The surface this antibody Fv covered on its target, a lasso peptide biosynthesis PqqD family chaperone from Cohnella, combined a hydrophobic patch between helices with an acidic loop and the charged start of the next helix. All structures here were computed, and each effect on binding was judged from the predicted interface, with nothing measured.

Target: MEAWGDTAVAIDAGCAIWRREGCLASEMRGETILFSLGSGKYYNLGVVGGRIWELLEAPRGALDLTDALTAEFDVERERCARQVDGFLRMLLREALIEVRPA

Starting Fv: VH: EVKLEESGGGLVQPGGSMKLSCVASGITFVNYYMSWVRQSPEKGLEWVAEIGLEWEGGATHYAASVKGRFTISRDDSKSSVYLQMNNLRPEDTGIYYCTTEKLFGPGMSYWGQGTSLTVSS VL: DIVLTQSPASLAVSLGQRATISCRASESVKEGSDNYLNWFQQRPGQPPKLLIYAASRLKSGVPARFSGSGSGTDFSLNIHPMEEDDTAMYFCQQDYSSIYTFGGGTKLEIK

Predicted complex (target, then binder):
């Protein structure tokens, strides 16, 4: 589970995504705001990004996230999959999640 | 309430330049893809340019008819998107709309009222 | 660029009847199980409004008398029953490629 997420262009479908410890989450008008205790930064994840964060309360694959989101939101599956990947890579770059082989 | 308000249109001679602006309110702008779409009687609706999310790298895409002449940009601190138009041609005449696509949402869900551009001598 | 051809260019339909507008793409706009074909309504003096996305999914707030169908290259917008407020231009649009394109439009009016 070591260095997989350091330079990834796309997150492998065979990996699980884990929250890192040290974030506080709050909700404002359906949008999730994260505060990283380590960096002192705030992140507005929005409504759907907030839902992704909620789903990551337990480790999940990118495909599982895409399945859940397309069942709940008005978004095409392949578009959703690409946007999930981009969103997760942002979270990884910000050290809010880590990626491990399943 | 989501509101998109375009400005900067007007009359310009062929070969001239113009910059359009669009200010958004009522959205979390950093999570929205922004596009310009133009409309004329001759060509109907024509997508012009798109700019992606800043934290995704801000990738831009252009219609072939404007590539190399137009530049889309965004300033998230001002909730604004811009279209710099150079070397304007009569066929660029039309109403220019600012439109949005929400991250994880259906495309082009919100539209402004448009700003008119006329390229004529 | 993906060319979208709409037919008919103009259509007059009696109140309460069915209007059907077709859109054909020059190449497939399908990826996986999803079709990247959208429908817009433009009433006189207004900007376009999204009605249908992903070929058949109704945008929230759009009346159920609007429906979309089709796959791959051939798509249809259906309006049933036709109401006076449906007098407008209708456009299909693809967002399959990063170079988006619109159909030429269909003028729909009450007969």
């Amino acid at each position: 589970m070591e260095a997989w997420g350091d330079t990834a262009v796309a997150i492998d479908a065979g990996c699980a995504i884990w929250r890192r410890e040290g974030c506080l989450a709050s909700e404002m008008r359906g949008e999730t705001i994260l505060f990283s205790l380590g960096s002192g930064k705030y992140y507005n994840l929005g409504v759907v990004g907030g839902r992704i964060w909620e789903l990551l309360e337990a480790p999940r694959g990118a495909l599982d996230l895409t399945d859940a989101l397309t069942a709940e939101f008005d978004v095409e599956r392949e578009r959703c999959a690409r946007q999930v990947d981009g969103f997760l890579r942002m979270l990884l770059r910000e050290a809010l999640i880590e990626v491990r082989p399943a | 309430e989501v509101k998109l308000e375009e400005s900067g249109g007007g009359l310009v001679q062929p070969g001239g330049s113009m910059k359009l602006s669009c200010v958004a309110s009522g959205i979390t702008f950093v999570n929205y893809y922004m596009s310009w779409v133009r409309q004329s009687p001759e060509k109907g609706l024509e997508w012009v340019a798109e700019i992606g999310l800043e934290w995704e790298g801000g990738a831009t895409h252009y219609a072939a008819s404007v590539k190399g002449r137009f530049t889309i940009s965004r300033d998230d601190s001002k909730s604004s998107v811009y279209l710099q138009m150079n070397n304007l041609r009569p066929e660029d005449t039309g109403i220019y709309y600012c439109t949005t696509e929400k991250l994880f949402g259906p495309g082009m869900s919100y539209w402004g009222q448009g700003t008119s551009l006329t390229v004529s001598s | 660029d993906i060319v979208l051809t709409q037919s008919p260019a103009s259509l007059a339909v009696s109140l309460g009847q069915r209007a059907t507008i077709s859109c054909r793409a020059s190449e497939s706009v399908k990826e996986g199980s999803d079709n990247y074909l959208n429908w817009f309504q433009q009433r006189p003096g207004q900007p376009p409004k999204l009605l249908i996305y992903a070929a058949s999914r109704l945008k929230s707030g759009v009346p159920a008398r609007f429906s979309g169908s089709g796959s791959g290259t051939d798509f249809s917008l259906n309006i049933h029953p036709m109401e006076e407020d449906d007098t407008a231009m209708y456009f299909c649009q693809q967002d399959y490629s990063s170079i988006y394109t619109f159909g030429g439009g269909t003028k729909l009016e009450i007969k």

Numbering runs sequentially along each chain, without an antibody scheme. Each variant was made from the template, meaning the best design up to that point.

## Variant 1

Heavy-chain L103→D + light-chain E31→Y was predicted to lower affinity sharply. L103, in CDR-H3, had rested against target Q83. Light-chain E31 had formed a salt bridge with target R82, despite lying near the like-charged target E78. The variant could not be placed reliably. Burying a new charge or losing the bridge could have been responsible, and the starting design remained the template.

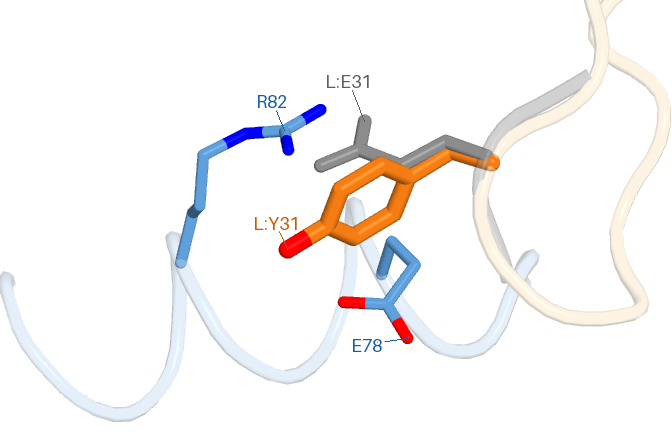
Light-chain E31→Y laid onto the template's pose near target E78 and R82, with the old side chain gray, the new one orange and target residues blue. These views use one predicted model apiece and draw its polar contacts as dashes; the text counts only contacts that most of the models share.

## Variant 2

Light-chain D34→L + A54→V came out weaker than the template in the prediction. Both original residues had touched target E76, and D34 had also hydrogen-bonded to the backbone of target R77 and E78. No dependable pose emerged. A leucine side chain cannot accept those bonds, and valine may have crowded the loop, but their effects were not separated.

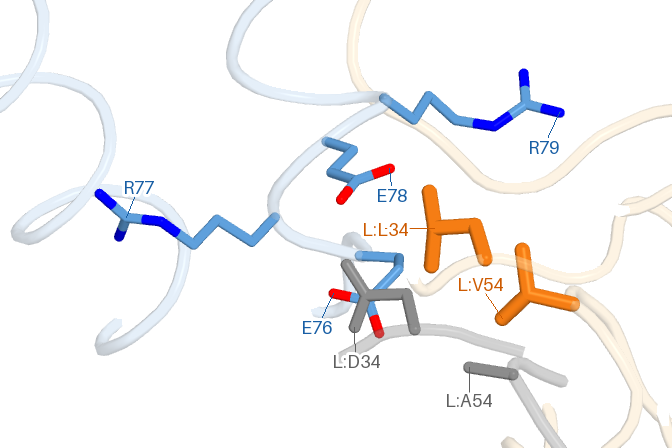
Light-chain D34→L + A54→V beside target E76, R77, E78 and R79.

## Variant 3

Heavy-chain W55→Q + light-chain D95→G probably impaired binding, going by the model. W55, in CDR-H2, had lain against target F87 and M90, while D95 had paired with target R79. The variant's placement was uncertain. It gave up both a large hydrophobic surface and a salt-bridging charge, and either loss could explain the drop.

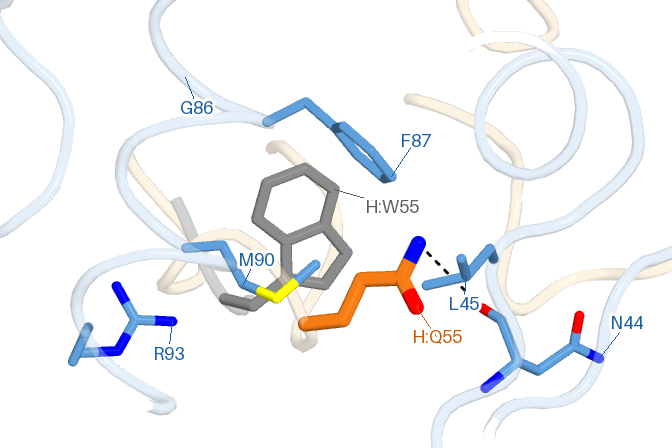
Heavy-chain W55→Q near target L45, F87, M90 and R93.

## Variant 4

Relative to the template, heavy-chain P106→I + light-chain Y53→F made the predicted interaction stronger. Both positions still touched target D74, although phenylalanine lacked tyrosine's hydrogen bond to it. Elsewhere, light-chain R57 gained a salt bridge with target D74, and light-chain D95 gained a backbone hydrogen bond to target R79. Replacing the rigid proline may have let CDR-H3 and its neighbours settle differently, though this pair alone could not show that. Both changes were carried forward.

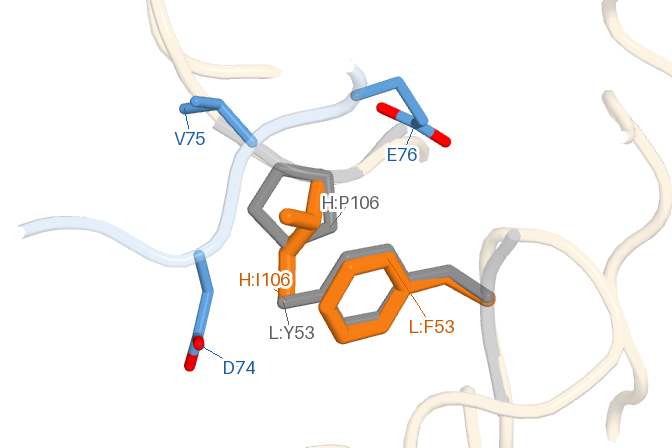
Heavy-chain P106→I + light-chain Y53→F beside target D74, V75 and E76.

## Variant 5

Once heavy-chain T28→E + G105→N was introduced, the modelled interaction weakened greatly. T28 had hydrogen-bonded to target E31, and G105 had only grazed target D74, V75, E76 and Q83. With no trustworthy pose, I could only infer the causes: glutamate would face another acid, and asparagine might not fit a turn that suited glycine.

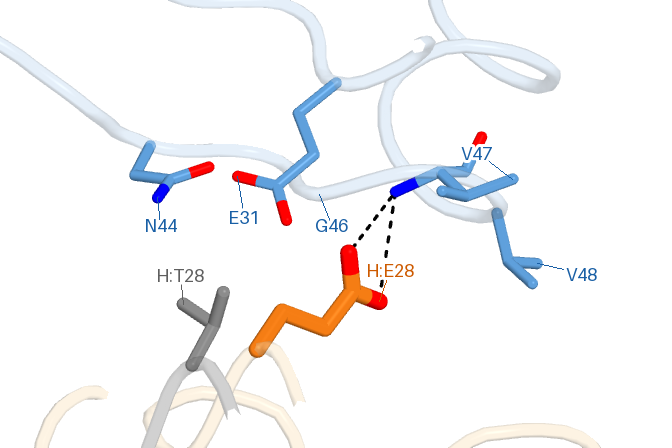
Heavy-chain T28→E near target E31, G46 and V47.

## Variant 6

The predicted affinity of heavy-chain Y33→H + W55→M seemed far lower than the template's. Y33 had made only glancing contact with target Q83, whereas W55 had covered target F87 and M90. The model found no convincing arrangement for the complex. Both aromatic residues had been replaced by smaller ones, so this result could not be pinned on either.

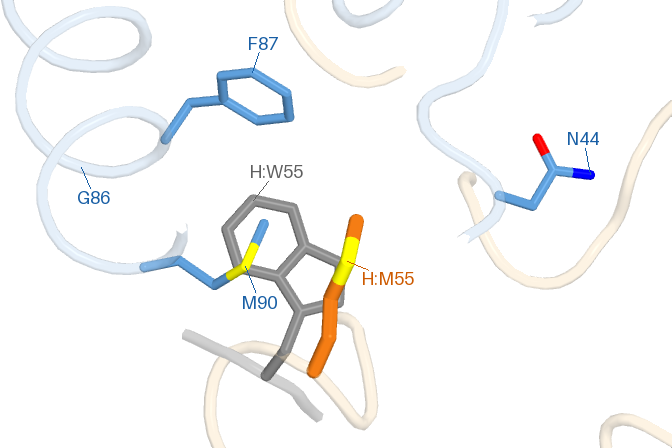
Heavy-chain W55→M near target N44, G86, F87 and M90.

## Variant 7

Light-chain F53→Y was predicted to roughly preserve affinity. Restoring this framework tyrosine brought back the hydrogen bond to target D74, while heavy-chain F104 lost contact with target L69. Since the hydroxyl made little net difference, heavy-chain P106→I was probably the useful half of variant 4. The template kept F53.

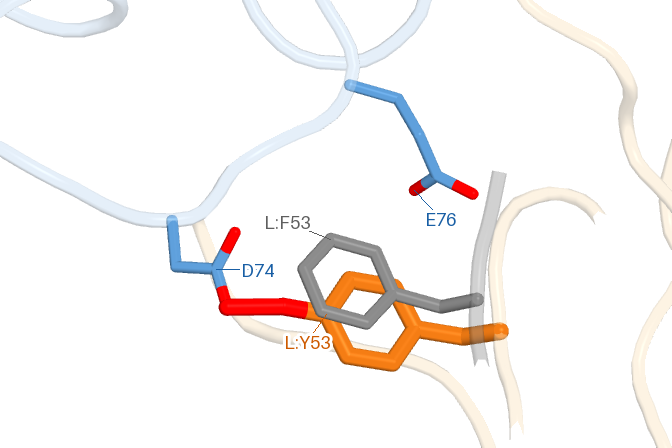
Light-chain F53→Y beside target D74 and E76.

## Variant 8

Against the template, light-chain A54→F was computed to bind much more weakly. The small CDR-L2 alanine had sat directly against target E76, and the variant had no reliable placement. There was probably no room for a ring so close to the acidic loop, which would also fit the result with valine in variant 2.

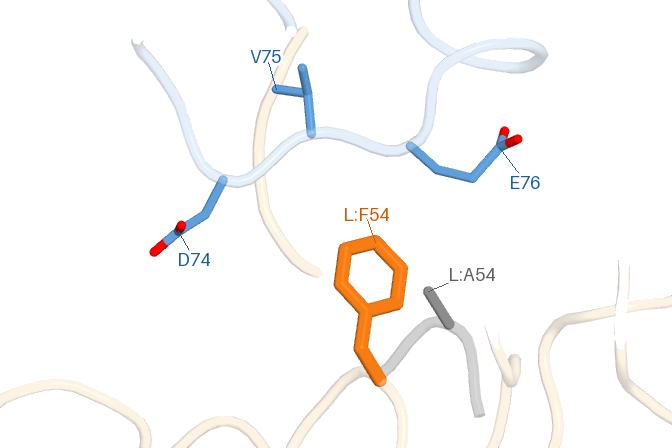
Light-chain A54→F beside target D74, V75 and E76.

## Variant 9

Heavy-chain F104→Y probably impaired binding severely, according to the prediction. F104 had reached from CDR-H3 into a pocket lined by target V48, I52, L69, Q83, V84 and F87, with its backbone hydrogen-bonded to Q83. The tyrosine version could not be positioned with confidence. Its extra hydroxyl would need both space and a polar partner, and this mostly hydrophobic pocket may have offered neither.

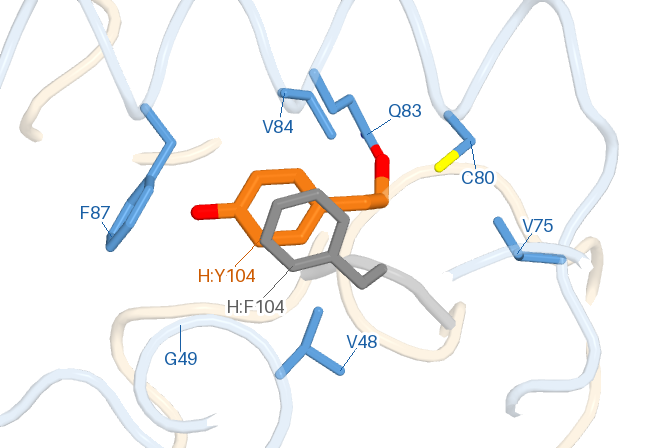
Heavy-chain F104→Y among target V48, C80, Q83, V84 and F87.

## Variant 10

Compared with the template, light-chain F53→E made the computed interaction far weaker. The ring had leaned on target D74, and no credible pose was found without it. Phenylalanine and tyrosine had both been acceptable here, so the likely trouble was losing aromatic packing while putting a negative charge beside an aspartate.

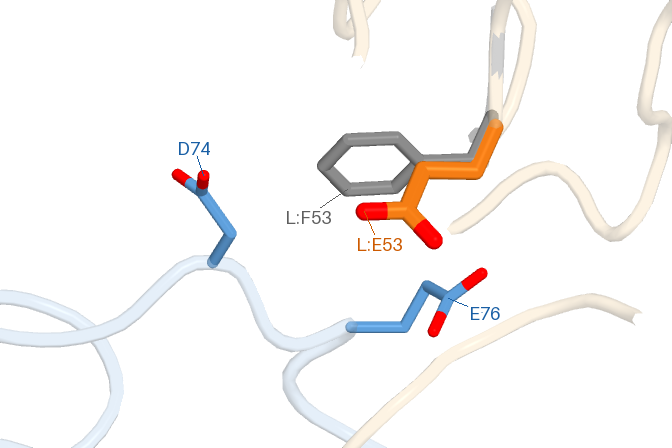
Light-chain F53→E laid onto the template's pose near target D74 and E76.

## Variant 11

With heavy-chain F104→L in place, the predicted interaction strengthened. Leucine kept the contacts with target V48, I52 and L69 and the backbone hydrogen bond to Q83. It traded packing against target Q83, V84 and F87 for F73 and C80.

The pose shifted as well. Heavy-chain T28 and N31 now met target G46, and N31 gained a hydrogen bond to the backbone of target L45. In exchange, heavy-chain I106 left target D74, and light-chain R57 and D95 lost hydrogen bonds to target V75 and R79, respectively. A smaller but still hydrophobic side chain apparently let the Fv seat better overall. This became the template.

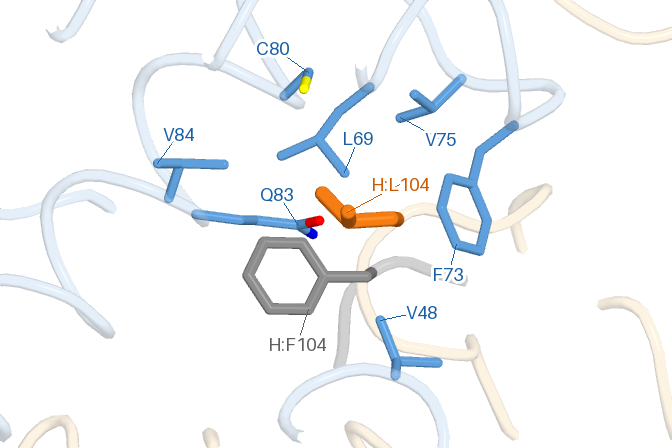
Heavy-chain F104→L among target V48, L69, F73, C80 and Q83.

## Variant 12

Heavy-chain W55→K appeared to have much lower predicted affinity than the template. In the shifted pose, tryptophan had contacted target L45, F87 and M90, with a backbone hydrogen bond to R93. Lysine left the binding mode unresolved. Its positive charge was presumably a poor match for a hydrophobic patch bordered by an arginine.

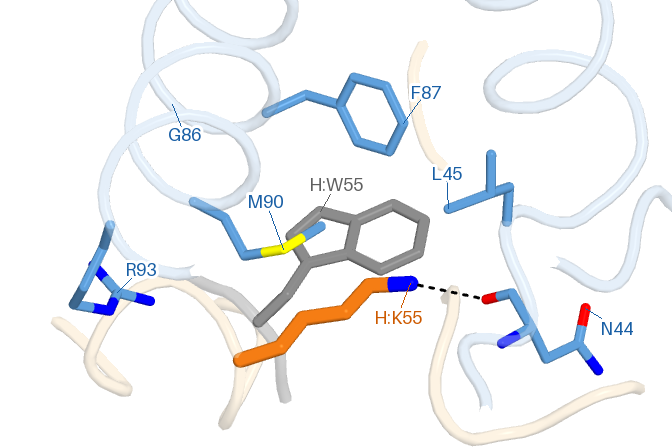
Heavy-chain W55→K near target L45, F87, M90 and R93.

## Variant 13

Heavy-chain N31→G was classed by the model as strongly affinity-lowering. This CDR-H1 asparagine had hydrogen-bonded to the backbone of target L45, V47 and V48 and nestled against G46 and V48. Glycine held no consistent contact. Heavy-chain T28 also lost target G46, and heavy-chain L104 lost target I52, suggesting that the amide had helped steady the interface beyond its own site.

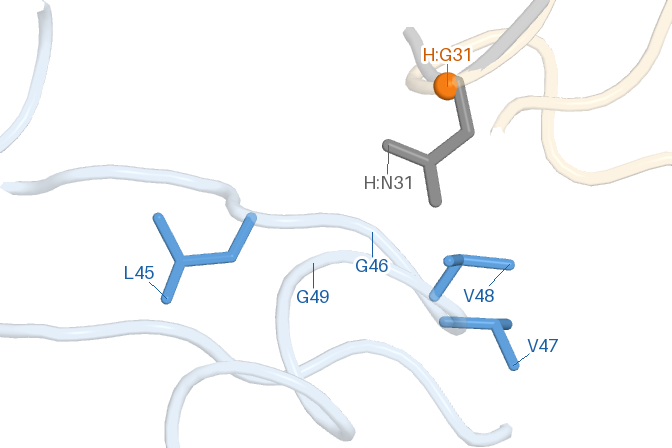
Heavy-chain N31→G along target L45 through G49.

## Variant 14

Heavy-chain W55→M, this time alone, came out stronger than the template in the prediction. Methionine kept the contacts with target L45, F87 and M90 and the backbone bond to R93. Heavy-chain E56 and L103 both gained packing against target F87, and E56 also hydrogen-bonded to its backbone. The slimmer, flexible side chain may have let these neighbours approach, and it was carried forward.

This cast suspicion on heavy-chain Y33→H in variant 6, although the template and its pose had changed in between.

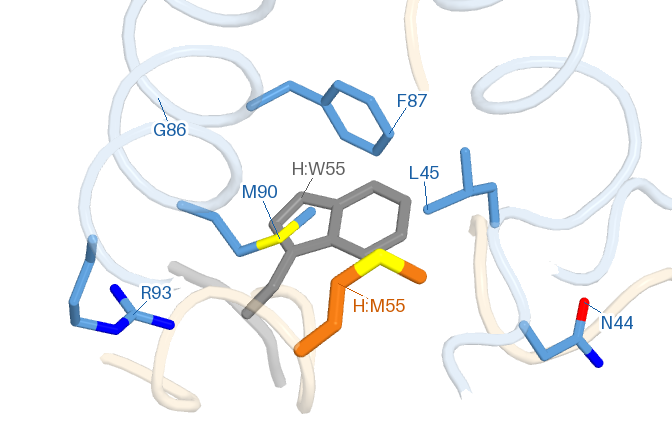
Heavy-chain W55→M near target L45, F87, M90 and R93.

## Variant 15

Heavy-chain L104→A + light-chain A54→E was expected to impair binding heavily. L104 had occupied the pocket formed by target V48, I52, L69, F73 and C80, and A54 had abutted target E76. No settled pose was obtained. Alanine would leave much of the pocket empty, while glutamate would add bulk and like charge at the acidic loop. Either might have been enough.

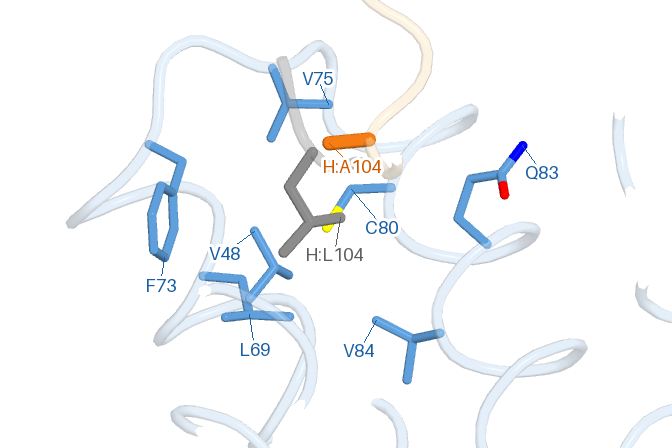
Heavy-chain L104→A among target V48, L69, F73 and C80.

## Variant 16

Relative to the template, heavy-chain M55→A + E56→F made the modelled interaction much weaker. The two original residues had together covered target L45, G86, F87 and M90, and the variant's placement was unreliable. Alanine would lack methionine's reach, and phenylalanine could not reproduce glutamate's hydrogen bond to the backbone of target F87. Their separate costs remained unknown.

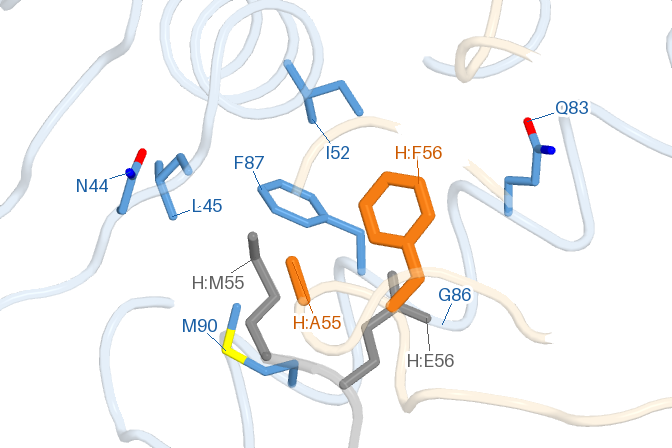
Heavy-chain M55→A + E56→F near target L45, G86, F87 and M90.

## Variant 17

Once heavy-chain T28→S + light-chain F53→Y was introduced, the computed interaction strengthened. T28 had been touching target E31 and G46. Serine kept E31, exchanged G46 for V47, and hydrogen-bonded to both E31 and the V47 backbone. Tyrosine restored the hydrogen bond to target D74, and heavy-chain V30 gained contact with target N44. Serine was the likelier contributor, since F53→Y had been neutral on an earlier template, but it was never tested alone. Both changes were kept.

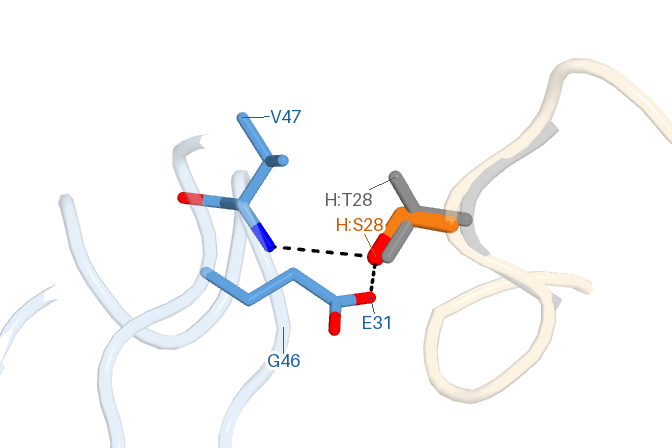
Heavy-chain T28→S beside target E31, G46 and V47.

## The resulting design

Variant 17 was the best overall, with a confidently modelled interface and much stronger predicted binding than the start. It carried heavy-chain T28→S + W55→M + F104→L + P106→I, and its light chain had returned to the starting sequence.

Final Fv: VH: EVKLEESGGGLVQPGGSMKLSCVASGISFVNYYMSWVRQSPEKGLEWVAEIGLEMEGGATHYAASVKGRFTISRDDSKSSVYLQMNNLRPEDTGIYYCTTEKLLGIGMSYWGQGTSLTVSS VL: DIVLTQSPASLAVSLGQRATISCRASESVKEGSDNYLNWFQQRPGQPPKLLIYAASRLKSGVPARFSGSGSGTDFSLNIHPMEEDDTAMYFCQQDYSSIYTFGGGTKLEIK

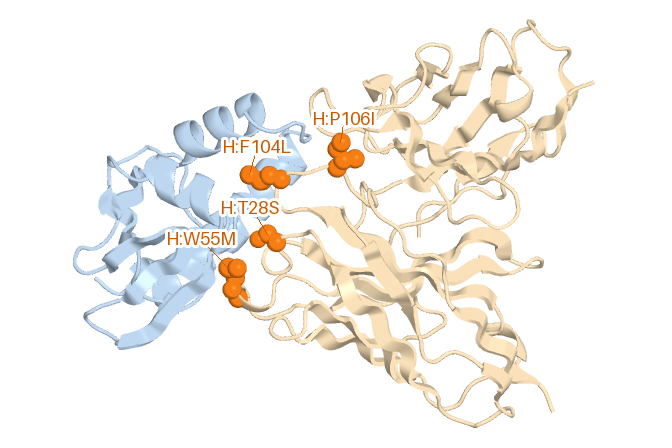
The whole final complex, with the target pale blue, the binder pale orange and side chains that differ from the start as orange spheres.

## What the predictions favored

The predictions favored medium-sized hydrophobic side chains at two heavy-chain positions. At 104, in the pocket around target V48, I52 and L69, leucine did better than phenylalanine, and tyrosine did far worse. At 55, over target L45, F87 and M90, methionine did better than tryptophan once L104 was present, and lysine did far worse. Variants with alanine at either site also fared badly, though each carried a second change. Isoleucine seemed preferable to proline at heavy-chain 106.

Around that core, they favored short polar side chains able to bond to the target's backbone, most clearly heavy-chain N31 along target L45 to G49, and probably heavy-chain S28. At the acidic loop, they favored an aromatic ring at light-chain 53 and a small residue at light-chain 54. Heavy-chain E101 and light-chain D95 retained their salt bridges to target R79, though neither was tested alone. The things to avoid, on these predictions, were polar or charged replacements at the two hydrophobic positions, loss of the amide at heavy-chain 31, bulk at light-chain 54 and added negative charge beside target D74.